# Substitutions in an antibody Fv against a DUF4258 domain-containing protein

The starting design is an antibody Fv modelled against a largely helical patch of a DUF4258 domain-containing protein from Acidithiobacillus. All structures and effects on binding described here are computed predictions, not laboratory measurements.

Target sequence: MDLTLTEHAAFAVQRRGIKVEWIEAAILTPDKTEVRDGKQSFLKCHGERGKMLRVVTREDNHHHVITVYFDRRASC

Starting design, numbered sequentially along each chain: VH: QVQLVQSGAEVKKPGASVKVSCKAFGYTFTDNTIHWVRQAPGQGLEWVGFIFPKLGNTKYAQKFQGRVTMTRDTSISTAYMELSRLRSDDTAVYYCARNNSDSSYGAFDVWGQGTMVTVSS VL: DIQMTQSPSSVSASVGDRVTIACRASQDIEDYLNWYQQRPGKAPQLLIYAADKLQSGVPSRFSGSGSGTDFTLTINSLQPEDFATYYCQQFYEPPLTFGGGTKLEIK

In silico complex, binder last:
């Protein structure tokens, strides 16, 4: 998958211990999606961590990753 | 075992450039970001920047912006840092360090042995 | 930029002593705080990550505590091999910044 990360996203993956293949899996096979304020979210339960991964992209380009994090408010 | 092996010491004149290499062993090179940290003789640690080998993303500390370029060759699991327009206060040991892959928190869990770069007339 | 202030800059102690080293961030960095040990002539090594989590292979006499702006590294029952310089480092936002270091000398 041909991803582009913003500077913020490229640092966020490091601070939060997120692997690029987890981002790709969330975009390709999400458990849930949301659209808000011109941004697209892909949510996927990450079984290894037992947490919901949230990948935020541009609405008009789902390969342009704005940020990523484990969303504590969403449960697997 | 996981290891980062750096290129050898360099002696340069002011105005020249230097390119330091950092070869990764024992893990999938593209899985982890590589950071560069320098240490002037008798001084503390100073962050230079990082590269994300899988996607090529970089970020540099502002004081190096315009003089540093970080690259990688994924086919040989090697990261590079090039610093141009050298001056005497660039004399330091330059370390590469891997951001860890085994926790929810960033930290430099593996360091290269360091490369001494001496800039003198 | 986030400034990291370490104290003391050096400390002299005896084998068996308990030593504490302080690190203060200029803004709230949550628990994104790491500690490194650097022995003379060697690369730094990770001791503690996420303020209080012990890196694999590090002796249990090392511990970290704190959150927000104030952090502490503690070495219980100091050993001769603990002679080194210790650095804190924030991993909250770029540029990543280190404390000035604390040199530990053993009497």
């Amino acid at each position: 998958m041909d991803l582009t990360l913003t500077e913020h996203a490229a640092f966020a993956v490091q601070r939060r211990g997120i692997k690029v293949e987890w981002i790709e899996a969330a975009i390709l096979t999400p458990d849930k999606t949301e659209v808000r304020d011109g941004k697209q979210s892909f949510l996927k339960c990450h079984g290894e961590r037992g947490k919901m991964l949230r990948v935020v992209t541009r609405e008009d380009n789902h390969h342009h990753v704005i940020t990523v994090y484990f969303d504590r408010r969403a449960s697997c | 075992q996981v290891q980062l092996v750096q290129s050898g010491a360099e002696v340069k004149k002011p105005g020249a450039s230097v390119k330091v290499s950092c070869k990764a062993f024992g893990y999938t090179f593209t899985d982890n970001t590589i950071h560069w940290v320098r240490q002037a003789p008798g001084q503390g640690l100073e962050w230079v920047g990082f590269i994300f080998p899988k996607l090529g993303n970089t970020k540099y500390a502002q004081k190096f912006q315009g003089r540093v370029t970080m690259t990688r060759d994924t086919s040989i699991s090697t990261a590079y840092m090039e610093l141009s327009r050298l001056r005497s206060d660039d004399t330091a040991v330059y370390y590469c360090a891997r951001n860890n892959s085994d926790s929810s928190y960033g930290a430099f869990d593996v360091w290269g042995q360091g490369t001494m770069v001496t800039v003198s007339s | 930029d986030i400034q990291m202030t370490q104290s003391p800059s050096s400390v002299s102690a005896s084998v068996g002593d308990r030593v504490t080293i302080a690190c203060r961030a200029s803004q709230d960095i949550e628990d994104y705080l790491n500690w490194y040990q650097q022995r003379p002539g060697k690369a730094p090594q990770l001791l503690i990550y996420a303020a209080d989590k012990l890196q694999s292979g590090v002796p249990s006499r090392f511990s970290g505590s704190g959150s927000g702006t104030d952090f502490t590294l503690t070495i219980n029952s100091l050993q001769p091999e603990d002679f080194a310089t210790y650095y804190c480092q924030q991993f909250y936002e770029p540029p990543l910044t280190f404390g000035g270091g604390t040199k530990l000398e053993i009497k």

Target Q14 hydrogen-bonds with heavy-chain T33, H35 and the G106 backbone. Heavy-chain CDR-H2 covers target L5, A10 and V20, while the light chain lies against target F11, Q14 and R15. Each mutant is compared with its parent, the best design up to that point.

## Heavy-chain L55F

Q: What happens when phenylalanine replaces this CDR-H2 leucine?

A: L55F is predicted to improve binding, and the mutant becomes the parent. Leucine touches target L5, whereas phenylalanine also reaches L3 and V20. Heavy-chain F52 gains contact with target A10 and V13, and heavy-chain N99 with target Q14. The larger ring probably covers this hydrophobic patch more fully.

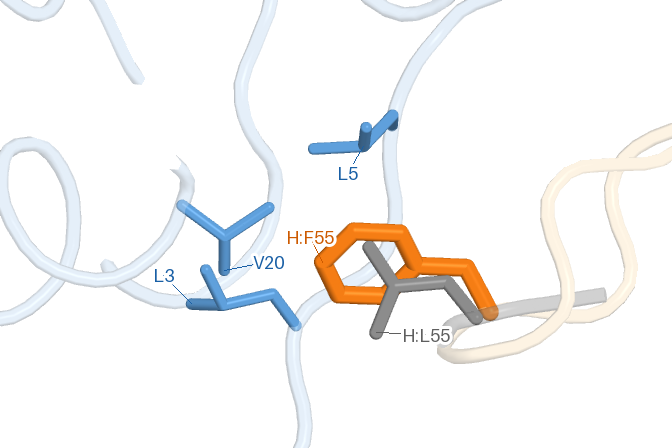
Heavy-chain L55F, with the old side chain gray, the new one orange, and target L3, L5 and V20 blue. Dashes in these pictures mark polar contacts in a single prediction; some don't hold up in repeat predictions, and the text doesn't count them.

## Heavy-chain N57F

Q: How does phenylalanine fare in place of this CDR-H2 asparagine?

A: The calculation disfavors N57F. Asparagine rests on target A10 and hydrogen-bonds to the L5 backbone. The ring touches target E7 and A10 but cannot form that bond, which may explain the decline. Some packing on target A10, Q14 and R15 also disappears elsewhere.

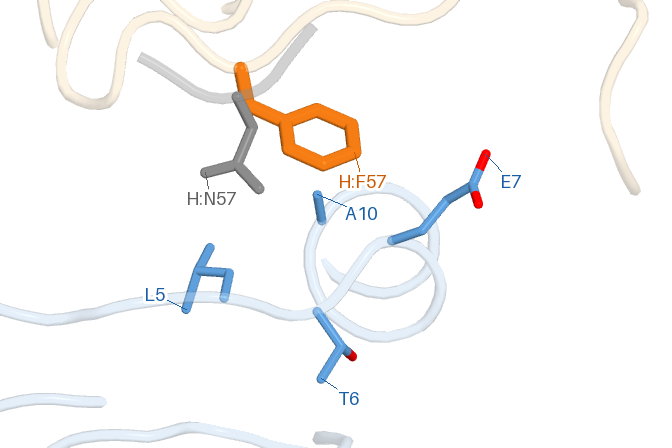
Heavy-chain N57F beside target L5, T6, E7 and A10.

## Heavy-chain F50H

Q: What follows when this CDR-H2 phenylalanine becomes histidine?

A: The modelled interface deteriorates sharply, and the antibody cannot be placed reliably. F50 only grazes target A10 and Q14 in the parent, so direct contacts explain little. Its nonpolar ring may support neighboring residues in a way polar histidine cannot.

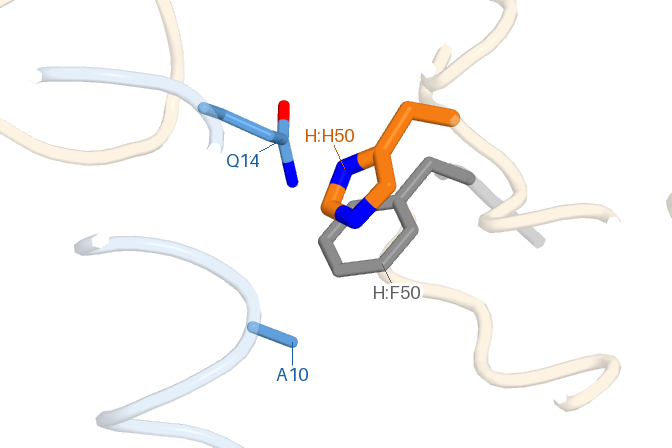
Heavy-chain F50H with target A10 and Q14.

## Light-chain Y32F

Q: What is the effect of removing this CDR-L1 hydroxyl?

A: The modelled interaction gets weaker. The ring keeps target R15 and adds R16, and the heavy chain gains hydrogen bonds to target Q14 and R49. However, light-chain Y92 loses its packing against target R15. These mixed changes do not clearly explain the result.

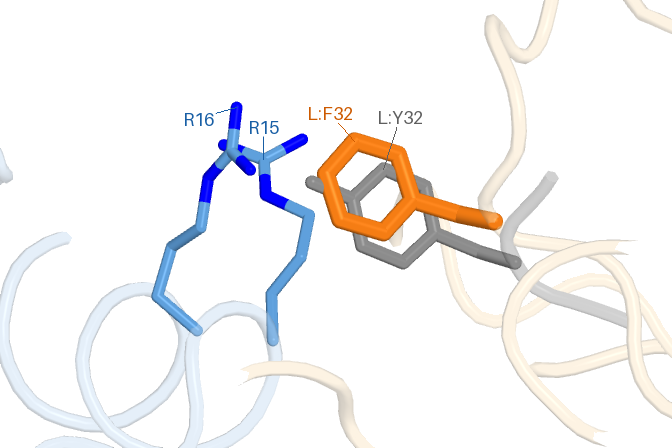
Light-chain Y32F beside target R15 and R16.

## Heavy-chain S101P/Y105K

Q: How do a proline and a lysine fare together in CDR-H3?

A: The calculation strongly favors S101P/Y105K, which becomes the parent. Before and after, position 101 only brushes target K19, and position 105 the stretch around target R15. Heavy-chain D31 gains contact with target V20, while heavy-chain S104 loses a hydrogen bond to target R49. A better loop shape is a possible cause, but neither substitution can be credited alone.

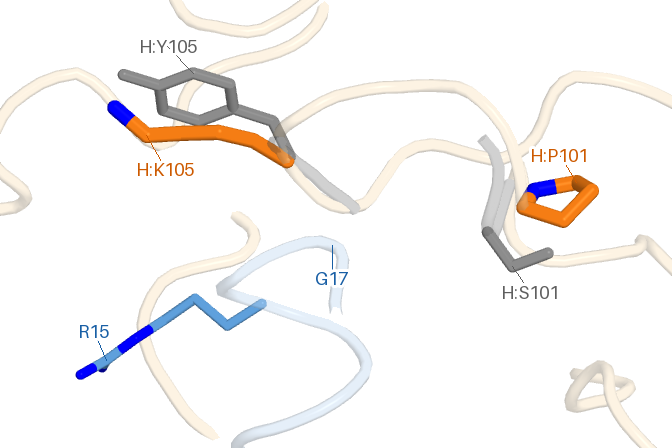
Heavy-chain S101P/Y105K with target R15 and G17.

## Heavy-chain K105Y/G106E

Q: What if tyrosine returns to CDR-H3 with a glutamate beside it?

A: This pair is predicted to impair binding severely. The antibody sits differently, with Y105 making no stable target contact. E106 forms salt bridges with target R15 and R16, but glycine's backbone hydrogen bonds to target Q14 and R15 are gone. A side chain here may prevent that close approach, although G106E is not tested alone.

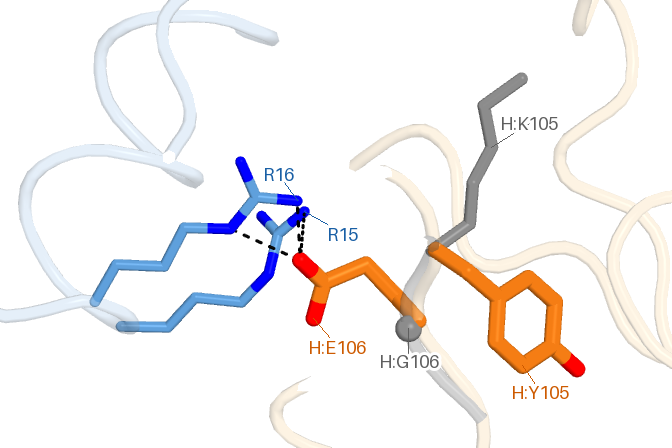
Heavy-chain K105Y/G106E near target R15 and R16, with the parent laid onto the new pose.

## Heavy-chain F55R

Q: How does arginine compare with phenylalanine at this CDR-H2 position?

A: The modelled interaction gets much weaker, with no dependable placement of the antibody. F55 lies against target L3, L5 and V20, a nonpolar surface that probably offers a charged group little compensation for shedding water.

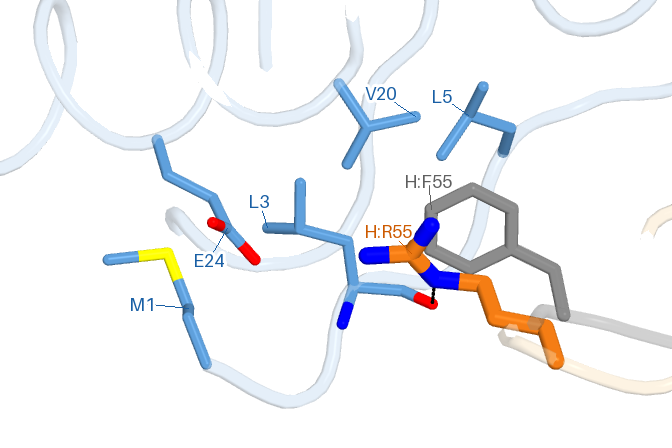
Heavy-chain F55R with target M1, L3, L5, V20 and E24.

## Heavy-chain K105P

Q: What does another proline do in CDR-H3?

A: Predicted binding is essentially unchanged, and the parent keeps K105. Lysine skims target Q14, R15 and G17, while proline settles against G17. Heavy-chain P101 and D102 gain packing on target G17 and K19, but contacts with target V20 and L5 are lost elsewhere. The changes may cancel, and lysine's charge appears dispensable.

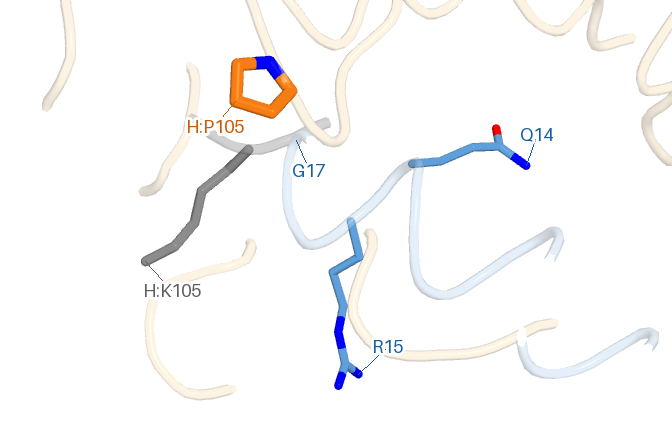
Heavy-chain K105P beside target Q14, R15 and G17.

## Light-chain F91Y

Q: What is the effect of adding a hydroxyl to this CDR-L3 ring?

A: F91Y is heavily disfavored by the calculation, which yields no trustworthy arrangement of the complex. F91 nestles against target F11, Q14 and R15, where a hydroxyl may lack room or a hydrogen-bond partner.

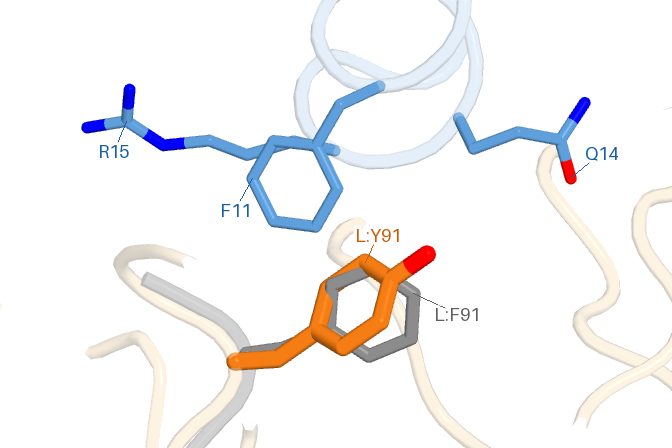
Light-chain F91Y with target F11, Q14 and R15.

## Heavy-chain N99E

Q: What happens when this CDR-H3 asparagine becomes glutamate?

A: The modelled interface deteriorates greatly. Asparagine rests against target Q14, whereas glutamate forms a salt bridge with target R15 in an altered pose. The charge pair apparently cannot make up for disturbing the fit around Q14.

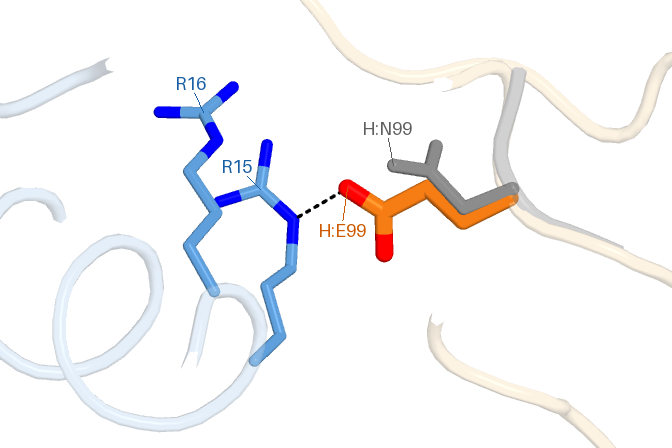
Heavy-chain N99E near target R15 and R16, with the parent laid onto the new pose.

## Heavy-chain T58I

Q: How does isoleucine fare in place of this CDR-H2 threonine?

A: The modelled interaction gets stronger, and T58I is carried forward. Threonine scarcely reaches target E7 and isoleucine has no consistent target contact, so contacts do not explain the gain. An indirect effect on the loop is possible.

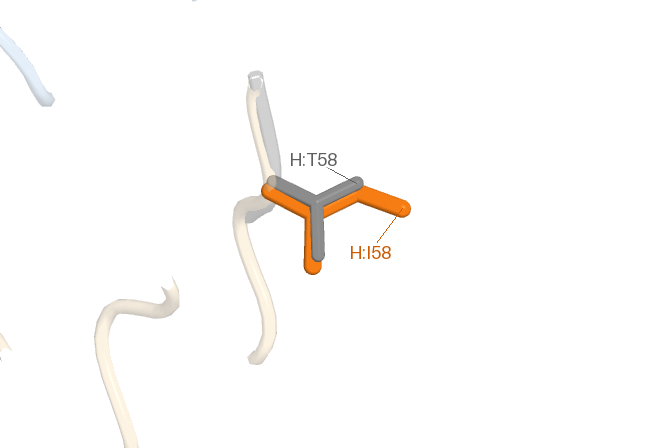
Heavy-chain T58I, with no target residue near enough to draw.

## Heavy-chain F55L/N99F

Q: What if leucine returns to CDR-H2 while phenylalanine enters CDR-H3?

A: F55L/N99F is predicted to impair binding greatly, leaving the antibody's position uncertain. In the parent, F55 covers target L3, L5 and V20, and N99 touches target Q14. Leucine allows a defined interface in the starting design, so crowding by F99 may contribute, though the two effects are not separated.

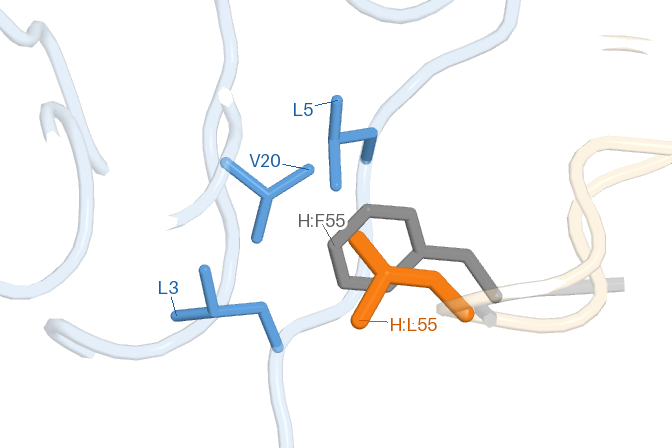
Heavy-chain F55L with target L3, L5 and V20.

## Heavy-chain D31S

Q: What follows when serine replaces this CDR-H1 aspartate?

A: The calculation shows no clear preference, so the parent keeps D31. Aspartate leans on target V20, which the shorter serine hardly reaches. That contact seems to contribute little.

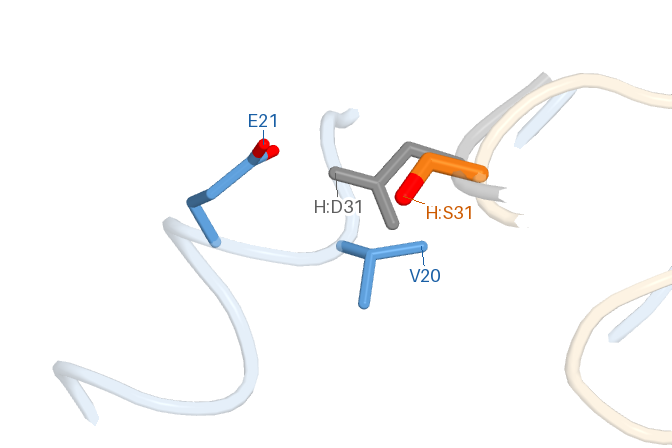
Heavy-chain D31S beside target V20 and E21.

## Heavy-chain G106R/light-chain P94G

Q: How do arginine in CDR-H3 and glycine in CDR-L3 fare together?

A: The modelled interaction becomes far weaker, and no reliable complex emerges. In the parent, heavy-chain G106 bonds to the backbone of target Q14 and R15, and light-chain P94 touches target F11. Arginine may crowd a positively charged site, while glycine removes a packing surface. Either or both could be responsible.

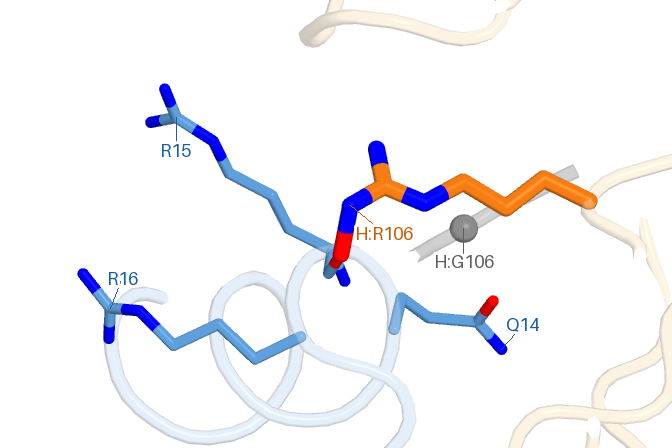
Heavy-chain G106R with target Q14, R15 and R16.

## Heavy-chain N57M

Q: What does flexible methionine do at this CDR-H2 position?

A: N57M is strongly disfavored by the calculation. Methionine touches target E7 but gives up asparagine's contact with A10 and hydrogen bond to the L5 backbone. Heavy-chain D31 and F52 also lose target V20 and L5, respectively. As with N57F, the missing amide is a likely cause.

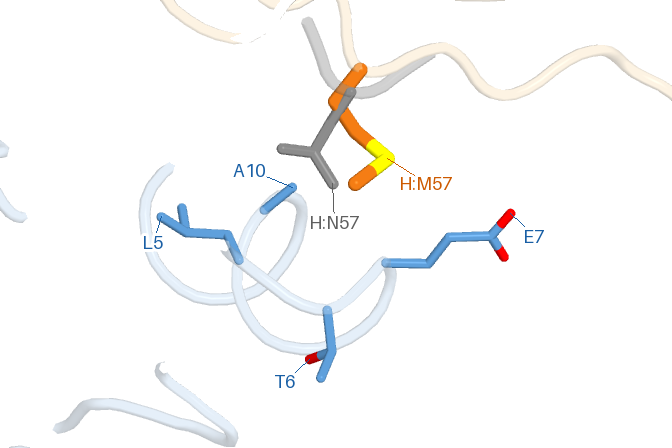
Heavy-chain N57M beside target L5, T6, E7 and A10.

## What this target wants from a binder

The best design overall carries heavy-chain L55F/T58I/S101P/Y105K. Its interface is modelled with confidence, and it is predicted to bind far better than the start.

Final design: VH: QVQLVQSGAEVKKPGASVKVSCKAFGYTFTDNTIHWVRQAPGQGLEWVGFIFPKFGNIKYAQKFQGRVTMTRDTSISTAYMELSRLRSDDTAVYYCARNNPDSSKGAFDVWGQGTMVTVSS VL: DIQMTQSPSSVSASVGDRVTIACRASQDIEDYLNWYQQRPGKAPQLLIYAADKLQSGVPSRFSGSGSGTDFTLTINSLQPEDFATYYCQQFYEPPLTFGGGTKLEIK

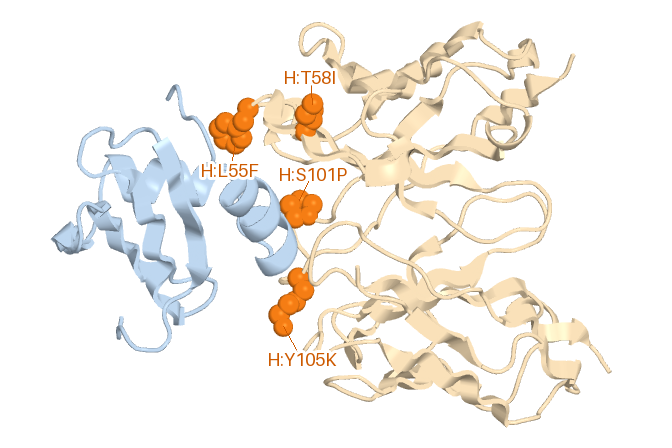
The final complex, with the target pale blue, the antibody pale orange, and side chains that differ from the start as orange spheres.

The predictions favor aromatic rings at heavy-chain 52 and 55 over the target's hydrophobic L3, L5, V13 and V20, with phenylalanine kept at heavy-chain 50. Polar anchors accompany them: heavy-chain N57 bonds to the target L5 backbone, and heavy-chain T33, H35, N99 and G106 surround target Q14. Heavy-chain K54, K59 and D102 pair with target E24, E7 and K19, although no mutant tests these salt bridges. Light-chain Y32, F91, Y92, P94 and L96 cover target F11 and R15. Heavy-chain I58 and the combination of P101 and K105 are also favored despite little direct contact.

The predictions argue against arginine at heavy-chain 55, nonpolar replacements for heavy-chain N57, more polar rings at heavy-chain 50 or light-chain 91, and removal of the light-chain Y32 hydroxyl. Every mutant that enlarges heavy-chain N99 or G106 is strongly disfavored, even when it forms new salt bridges with the target's arginines.